# Side-chain swaps in a minibinder against an SCP2 domain

The target was an SCP2 domain-containing protein from Alphaproteobacteria.

Target sequence: MSLDSITAEIRDKAQSMDANGKTIKIDFQGDGTIFIDGANTPPTVSNDDNDADVTLIISEENFEGLMDGSLNPQMAFMMGKLKIDGDMGLALKLGDLFS

Starting minibinder: MELEELLEKLKNAEDPEEFEILKNEIEEAFEELIEKYEPESEEEREIREFLENAKKFLEALFEEYYKNGGKLTPLIREFIDSVKEFIKELQ

Backbone model:
Amino acid sequence: MSLDSITAEIRDKAQSMDANGKTIKIDFQGDGTIFIDGANTPPTVSNDDNDADVTLIISEENFEGLMDGSLNPQMAFMMGKLKIDGDMGLALKLGDLFS
Amino acid sequence: MELEELLEKLKNAEDPEEFEILKNEIEEAFEELIEKYEPESEEEREIREFLENAKKFLEALFEEYYKNGGKLTPLIREFIDSVKEFIKELQ
């Protein structure tokens, strides 16, 4: 998938997302970012590289696995395929993003 | 006491004091288990990283437990089961 395709899918999922007024960044390790601003209702999604309350660091390939259900988020984290920087408690609440 | 047994007891903890005692014992058990694996061994580095990340994840779940009024959530139970399965495979 392209960054634009992933962003569109995240924007759709964000409609039902509870970001608790926080900001979330997904960092594709040099292939762009997705920034979710939970201060808005519904949360807004952009490709801006802003500071966030939590940053999920993951390859595009592994992120596609999370979205299609082929990669379990908790296992990805424990295996080191998903790295989390910042508010770990917020990251734990994001499990529904990948349902 | 083995980490697997401690995790099972954590799932059945009835009050926050029992949970806190088990939490501390589990953290110590993780550290002891992690130290059994050499950080520079290629084969053991994946196992060590998994255990370190599992410990971090569990510590975040402990914080959520206390924030939610001392309640075990489905997320905490799923995590515990996942770690137990991994520990069984280290045999």

All structures and binding changes here were predicted by a computational model, not measured.

## 1. L75->F and E78->L

Predicted affinity following L75->F and E78->L turned out lower. Both positions lay on binder helix 4, where L75 had grazed target Q74 and L92, and E78 had grazed Q74. The mutant could not be placed reliably on the target, so its contacts offered no explanation. The starting design remained the parent sequence.

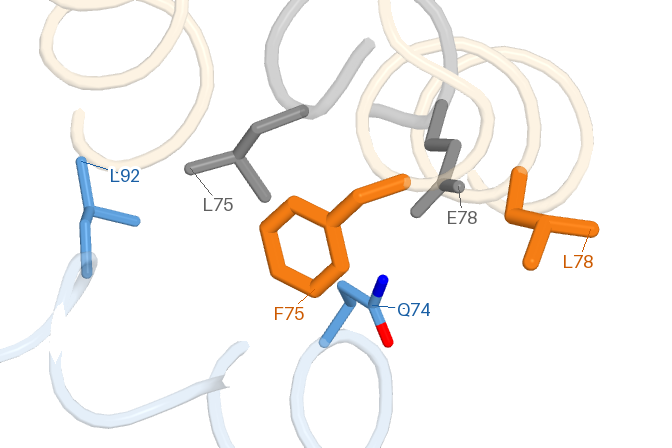
L75->F and E78->L near target Q74 and L92, with old side chains gray, new ones orange and target residues blue. Each close-up shows one of several predicted models, with close polar atoms joined by dashes; the text counts only contacts that most of the models share.

## 2. F57->Q

F57->Q was likely a major setback. From binder helix 3, F57 had rested against target Q74, F77, M88 and L92. The glutamine mutant had no dependable binding pose, perhaps because a polar amide suited this largely hydrophobic patch poorly.

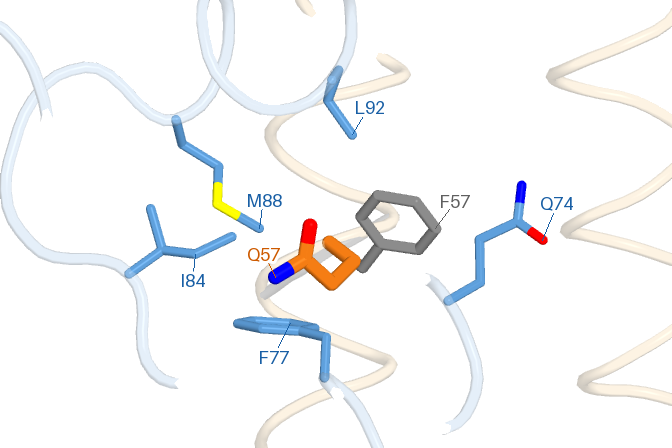
F57->Q laid onto the earlier design's pose, with target Q74, F77, M88 and L92.

## 3. F50->M and F86->I

Once F50->M and F86->I were in the sequence, predicted affinity was higher. On binder helix 3, F50 had touched target M75, M78 and M79, whereas methionine reached only M79. On helix 4, F86 had made no lasting contact, but isoleucine settled against target M75 and M78.

The two helices now shared the methionine cluster, which may have outweighed binder F57 losing target M88 and binder L61 losing target L92. Neither swap could be credited alone, and both entered the parent sequence.

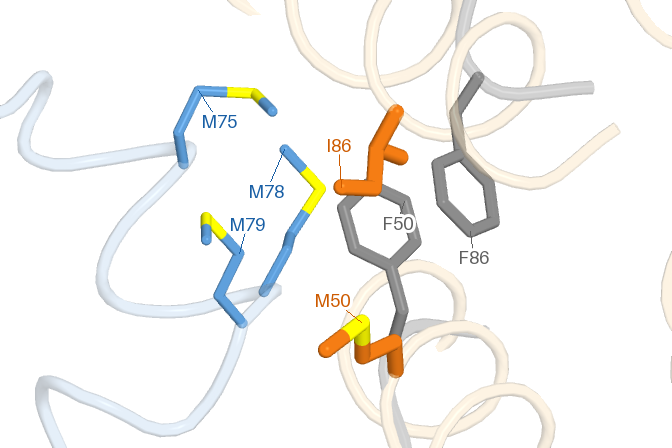
F50->M and F86->I beside target M75, M78 and M79.

## 4. F57->L and F79->H

With F57->L and F79->H in the binder, the complex was expected to be more stable. Leucine kept the ring's contacts with target Q74, F77 and M78 but gave up L92, which binder L61 regained. On helix 4, histidine touched target Q74 and L92 as F79 had, and added a hydrogen bond to Q74. Binder M50 shifted from target M79 to M78.

A ring with polar nitrogens plausibly suited a spot between an amide and a leucine, though the pair's contributions were not separated here. Both swaps were carried forward.

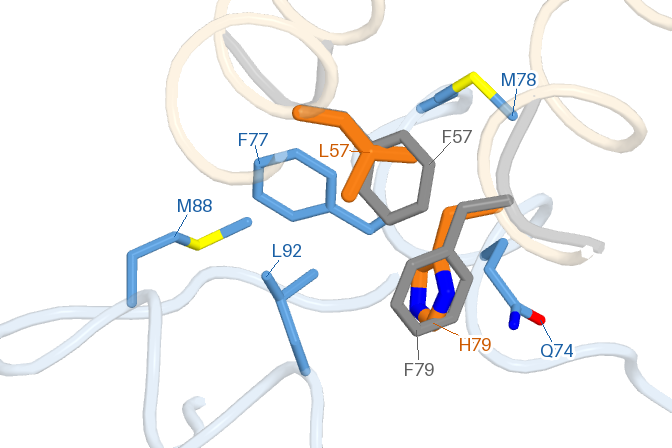
F57->L and F79->H among target Q74, F77, M78, M88 and L92.

## 5. S82->Q

Following S82->Q, the modelled complex was more stable. On binder helix 4, serine had simply touched target Q74. Glutamine kept that contact and hydrogen-bonded to N72 in a target loop, probably thanks to its longer reach.

Binder H79 also gained a hydrogen bond to the backbone of target L92, while binder M50 picked up target M79 and binder I86 picked up Q74. Binder L57 left target M78, and H79 lost its packing with Q74 but kept that hydrogen bond. Q82 joined the parent sequence.

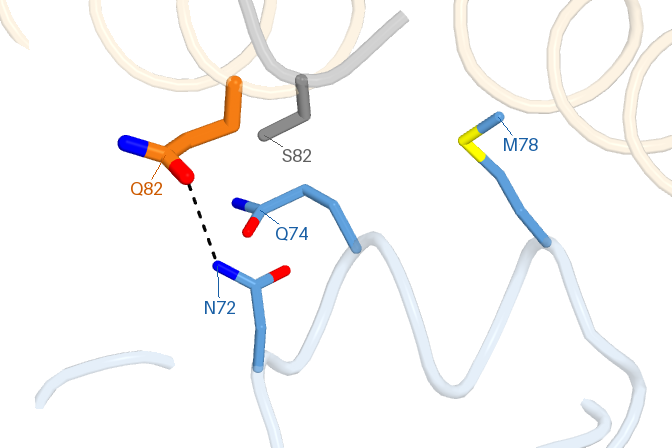
S82->Q with target N72, Q74 and M78.

## 6. A60->V and P74->H

Computed affinity after A60->V and P74->H came out far lower. On binder helix 3, valine met target M88 just as alanine had. Binder position 74, on helix 4, made no stable contact as either residue. Among other shifts, binder H79 lost its bond to the target L92 backbone.

Valine's extra bulk may have nudged the interface, or losing proline may have altered helix 4. The parent sequence was retained.

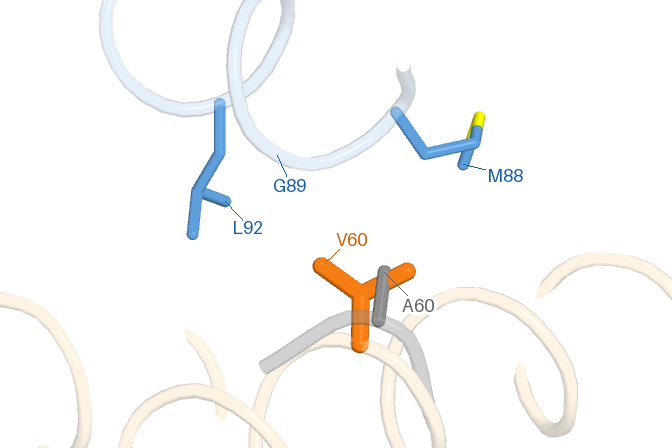
A60->V near target M88, G89 and L92.

## 7. E44->H and N68->D

The pairing of E44->H and N68->D was likely a wash. Both sat on binder helix 3, and neither engaged the target consistently before or after. Their charges were presumably too far from the interface to matter, and the swaps were not kept.

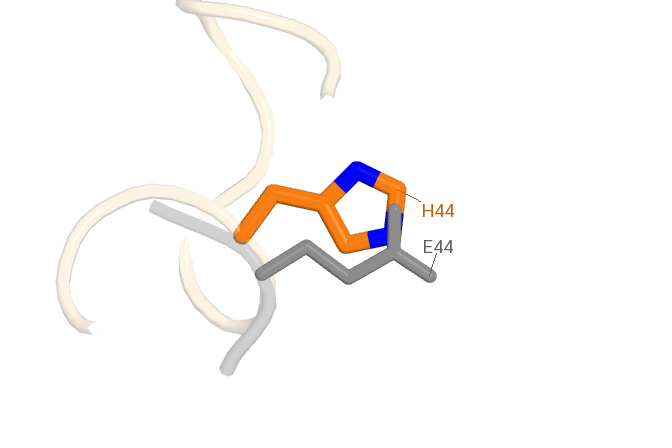
E44->H, with no target residue close enough to be drawn.

## 8. N53->R and P74->H

Once N53->R and P74->H were in place, expected affinity fell sharply. On binder helix 3, arginine preserved asparagine's packing and backbone hydrogen bonds with target F77 and M78, and also reached G80. Binder K56 lost target F77, while binder H74 again found no regular partner.

These small changes did not account for the drop. P74->H was shared with mutant 6, which made it a suspect, but it was never tested alone.

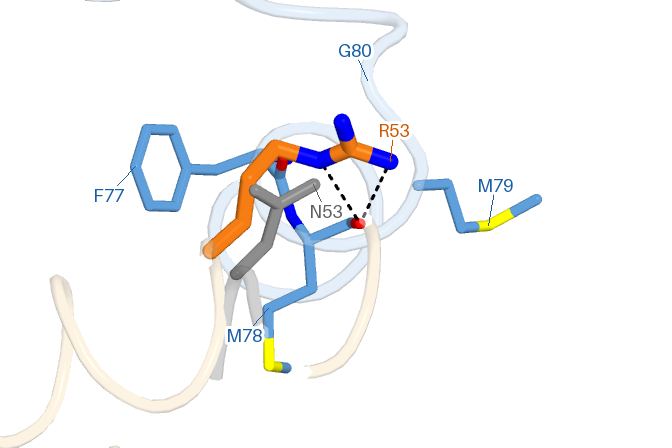
N53->R beside target F77, M78, M79 and G80.

## 9. L75->F

With L75->F alone, the complex was predicted to be much less stable. In the parent sequence, binder L75 now lay against target L92 and K93, and phenylalanine kept only L92. Binder L57 gained target M78, M88 and L92, but binder M50 lost M78, L61 lost L92, and H79 lost its backbone hydrogen bond.

The ring seemed too bulky to fit without displacing its neighbours, which may also have hurt mutant 1. Leucine stayed.

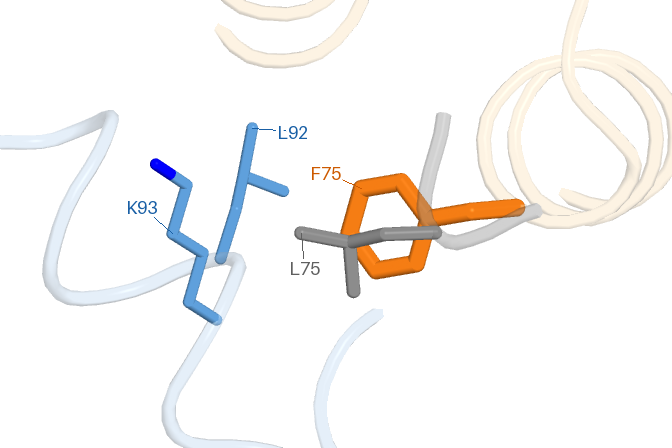
L75->F next to target L92 and K93.

## 10. L57->F

Following the reversion L57->F, the computed complex was far less stable. Phenylalanine added target M78 and L92 to leucine's contacts with Q74 and F77. However, binder E64 lost the salt bridge it had by now formed with target K93, and binder Q82 lost its hydrogen bond to target N72.

The larger side chain apparently bought local contact at the expense of polar pairs elsewhere. This single swap showed that leucine was favored in this background.

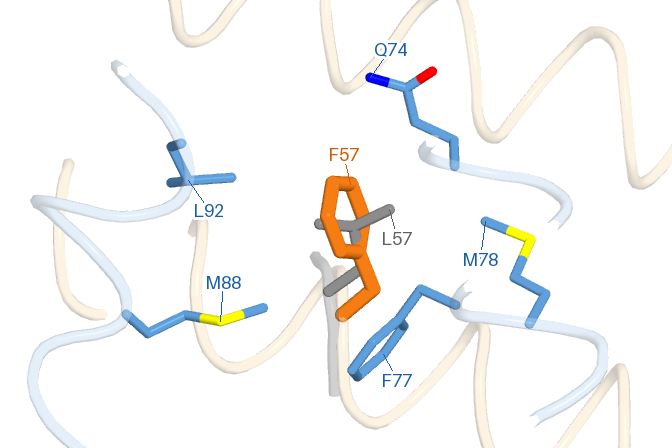
L57->F among target Q74, F77, M78, M88 and L92.

## 11. N53->L and A54->H

Predicted affinity with N53->L and A54->H proved much lower. Binder N53 had hydrogen-bonded to the backbone of target F77 and M78, and its helix 3 neighbour A54 had nestled against M78. The model found no trustworthy pose for the mutant. Leucine's side chain could not make those bonds, and histidine may have been too large for alanine's space, so either could have been responsible.

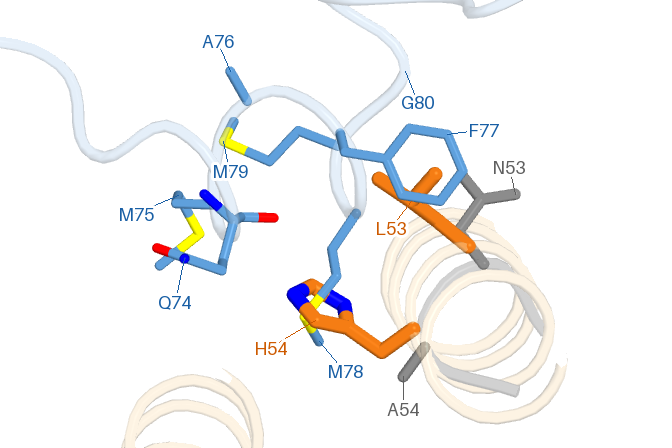
N53->L and A54->H laid onto the earlier design's pose, with target residues Q74 through G80.

## 12. A60->N and E64->L

Together, A60->N and E64->L were likely a setback. Binder N60 still touched target M88, now presenting a polar group to a hydrophobic side chain. One turn along helix 3, leucine replaced glutamate's salt bridge to target K93 with only a glancing contact. The lost charge pair was a plausible cause, though it was not isolated.

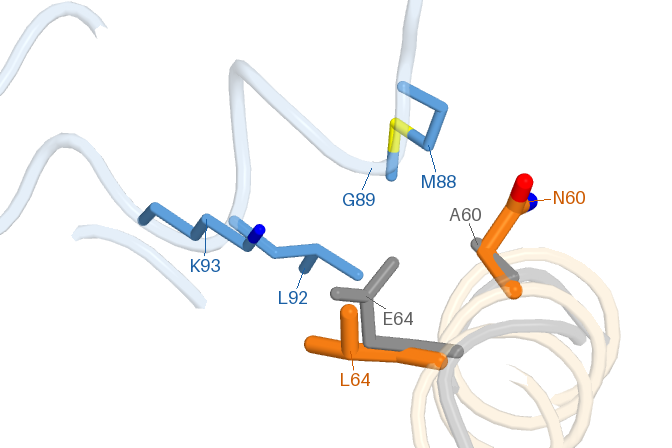
A60->N and E64->L facing target M88, G89, L92 and K93.

## 13. E49->K and E64->I

Once the binder carried E49->K and E64->I, modelled affinity was far lower. On helix 3, E49 had only skimmed target M78, and lysine made no persistent contact. Isoleucine leaned on target L92 in place of the salt bridge to K93. Binder M50 also lost target M78 and M79, and binder L75 lost L92.

As in mutant 12, a hydrophobic side chain seemed a poor substitute for E64, although the charge reversal at 49 may have contributed.

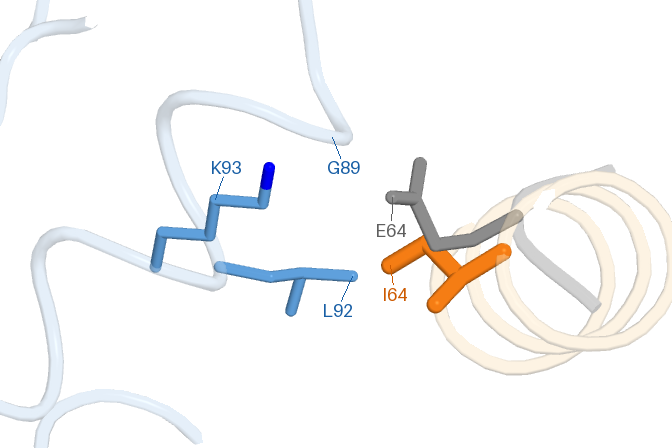
E64->I near target G89, L92 and K93.

## 14. M50->V

With M50->V, the complex was expected to be considerably less stable. Binder M50 had fitted against target M78 and M79, which the short, branched valine could hardly reach. Contacts shifted farther away too, including loss of the hydrogen bond from binder Q82 to target N72. Methionine's length probably helped seat the whole interface, and it was retained.

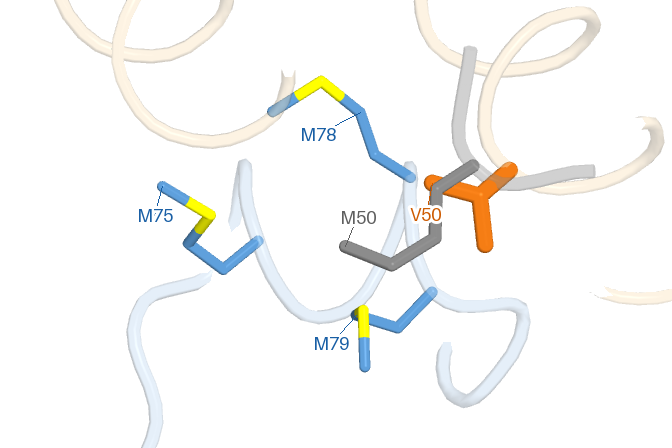
M50->V beside target M75, M78 and M79.

## 15. M50->Q and K56->E

Following M50->Q and K56->E, the predicted complex was much less stable. Glutamine still reached target M78 and M79, and glutamate, also on binder helix 3, still touched target F77. However, binder L75 lost target L92 and K93, and binder H79 lost its backbone hydrogen bond.

Length alone may have been insufficient at position 50, since an amide is a poor partner for methionines. The charge reversal at 56 could equally have been at fault.

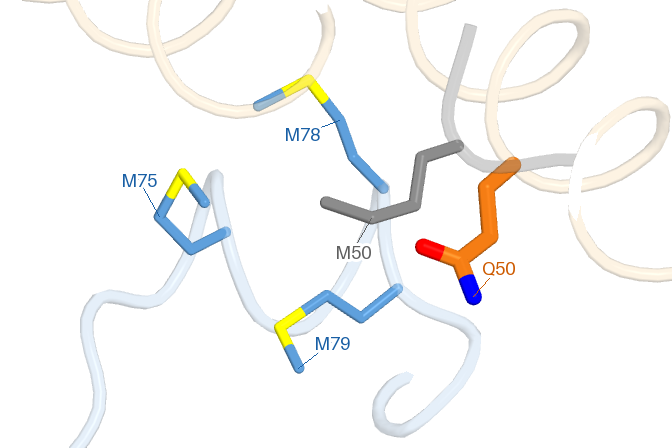
M50->Q beside target M75, M78 and M79.

## 16. L57->S and H79->G

Computed affinity following L57->S and H79->G turned out far lower. Serine stayed in touch with target Q74 and F77 and added a hydrogen bond to Q74. Glycine bonded to Q74 through its backbone but lost histidine's packing and hydrogen bond with target L92. Binder Q82 also lost its bond to target N72.

Shrinking two central side chains probably left the interface underfilled, and glycine may have loosened helix 4.

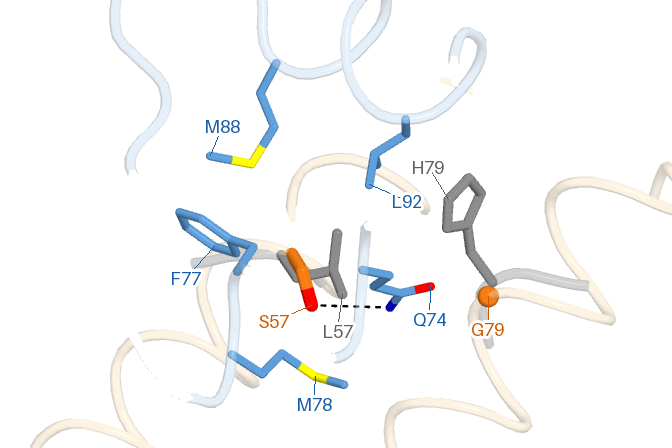
L57->S and H79->G among target Q74, F77, M78, M88 and L92.

## 17. E49->P and I87->V

E49->P with I87->V was likely a large step backward. Binder position 49 brushed target M78 before and after, while valine on helix 4 lost isoleucine's faint contact with M78. Binder H79 traded its bond to the target L92 backbone for packing with Q74. These modest changes explained little, although proline may have distorted helix 3.

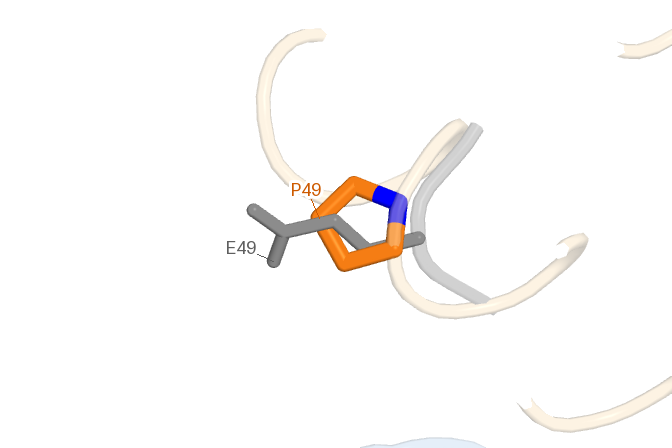
E49->P, with no target residue close enough to be drawn.

## What the predictions favored

The best design was mutant 5, which carried F50->M, F57->L, F79->H, S82->Q and F86->I. It had a confidently modelled interface and was predicted to bind far better than the starting design.

Final minibinder: MELEELLEKLKNAEDPEEFEILKNEIEEAFEELIEKYEPESEEEREIREMLENAKKLLEALFEEYYKNGGKLTPLIREHIDQVKEIIKELQ

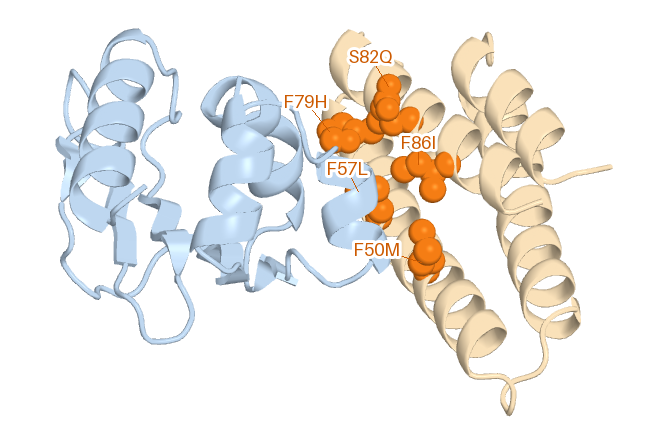
The whole final complex, with the target pale blue, the binder pale orange and side chains that differ from the start as orange spheres.

The predictions favored aliphatic and methionine side chains over the target's hydrophobic surface. Binder M50 and I86 covered target M75, M78 and M79, with position 50 apparently needing a long, flexible, nonpolar residue. Binder L57 met target Q74 and F77, while L61 and L75 met target L92. Small alanines at binder 54 and 60 sat against target M78 and M88.

Polar groups were favored where they had a partner. Binder N53 bonded to the backbone of target F77 and M78, H79 to target Q74 and the L92 backbone, Q82 to target N72, and E64 to target K93.

The clearest things to avoid were phenylalanine at binder 57 or 75 in the improved interface, glutamine at 57, and valine at 50. Paired swaps gave less certain warnings against removing the charge at 64, enlarging 54 or 60, replacing N53 or P74, stripping the side chain from 79, and putting proline into helix 3. Extra contacts at one position did not raise predicted affinity when they came at the cost of this hydrogen-bond and salt-bridge network.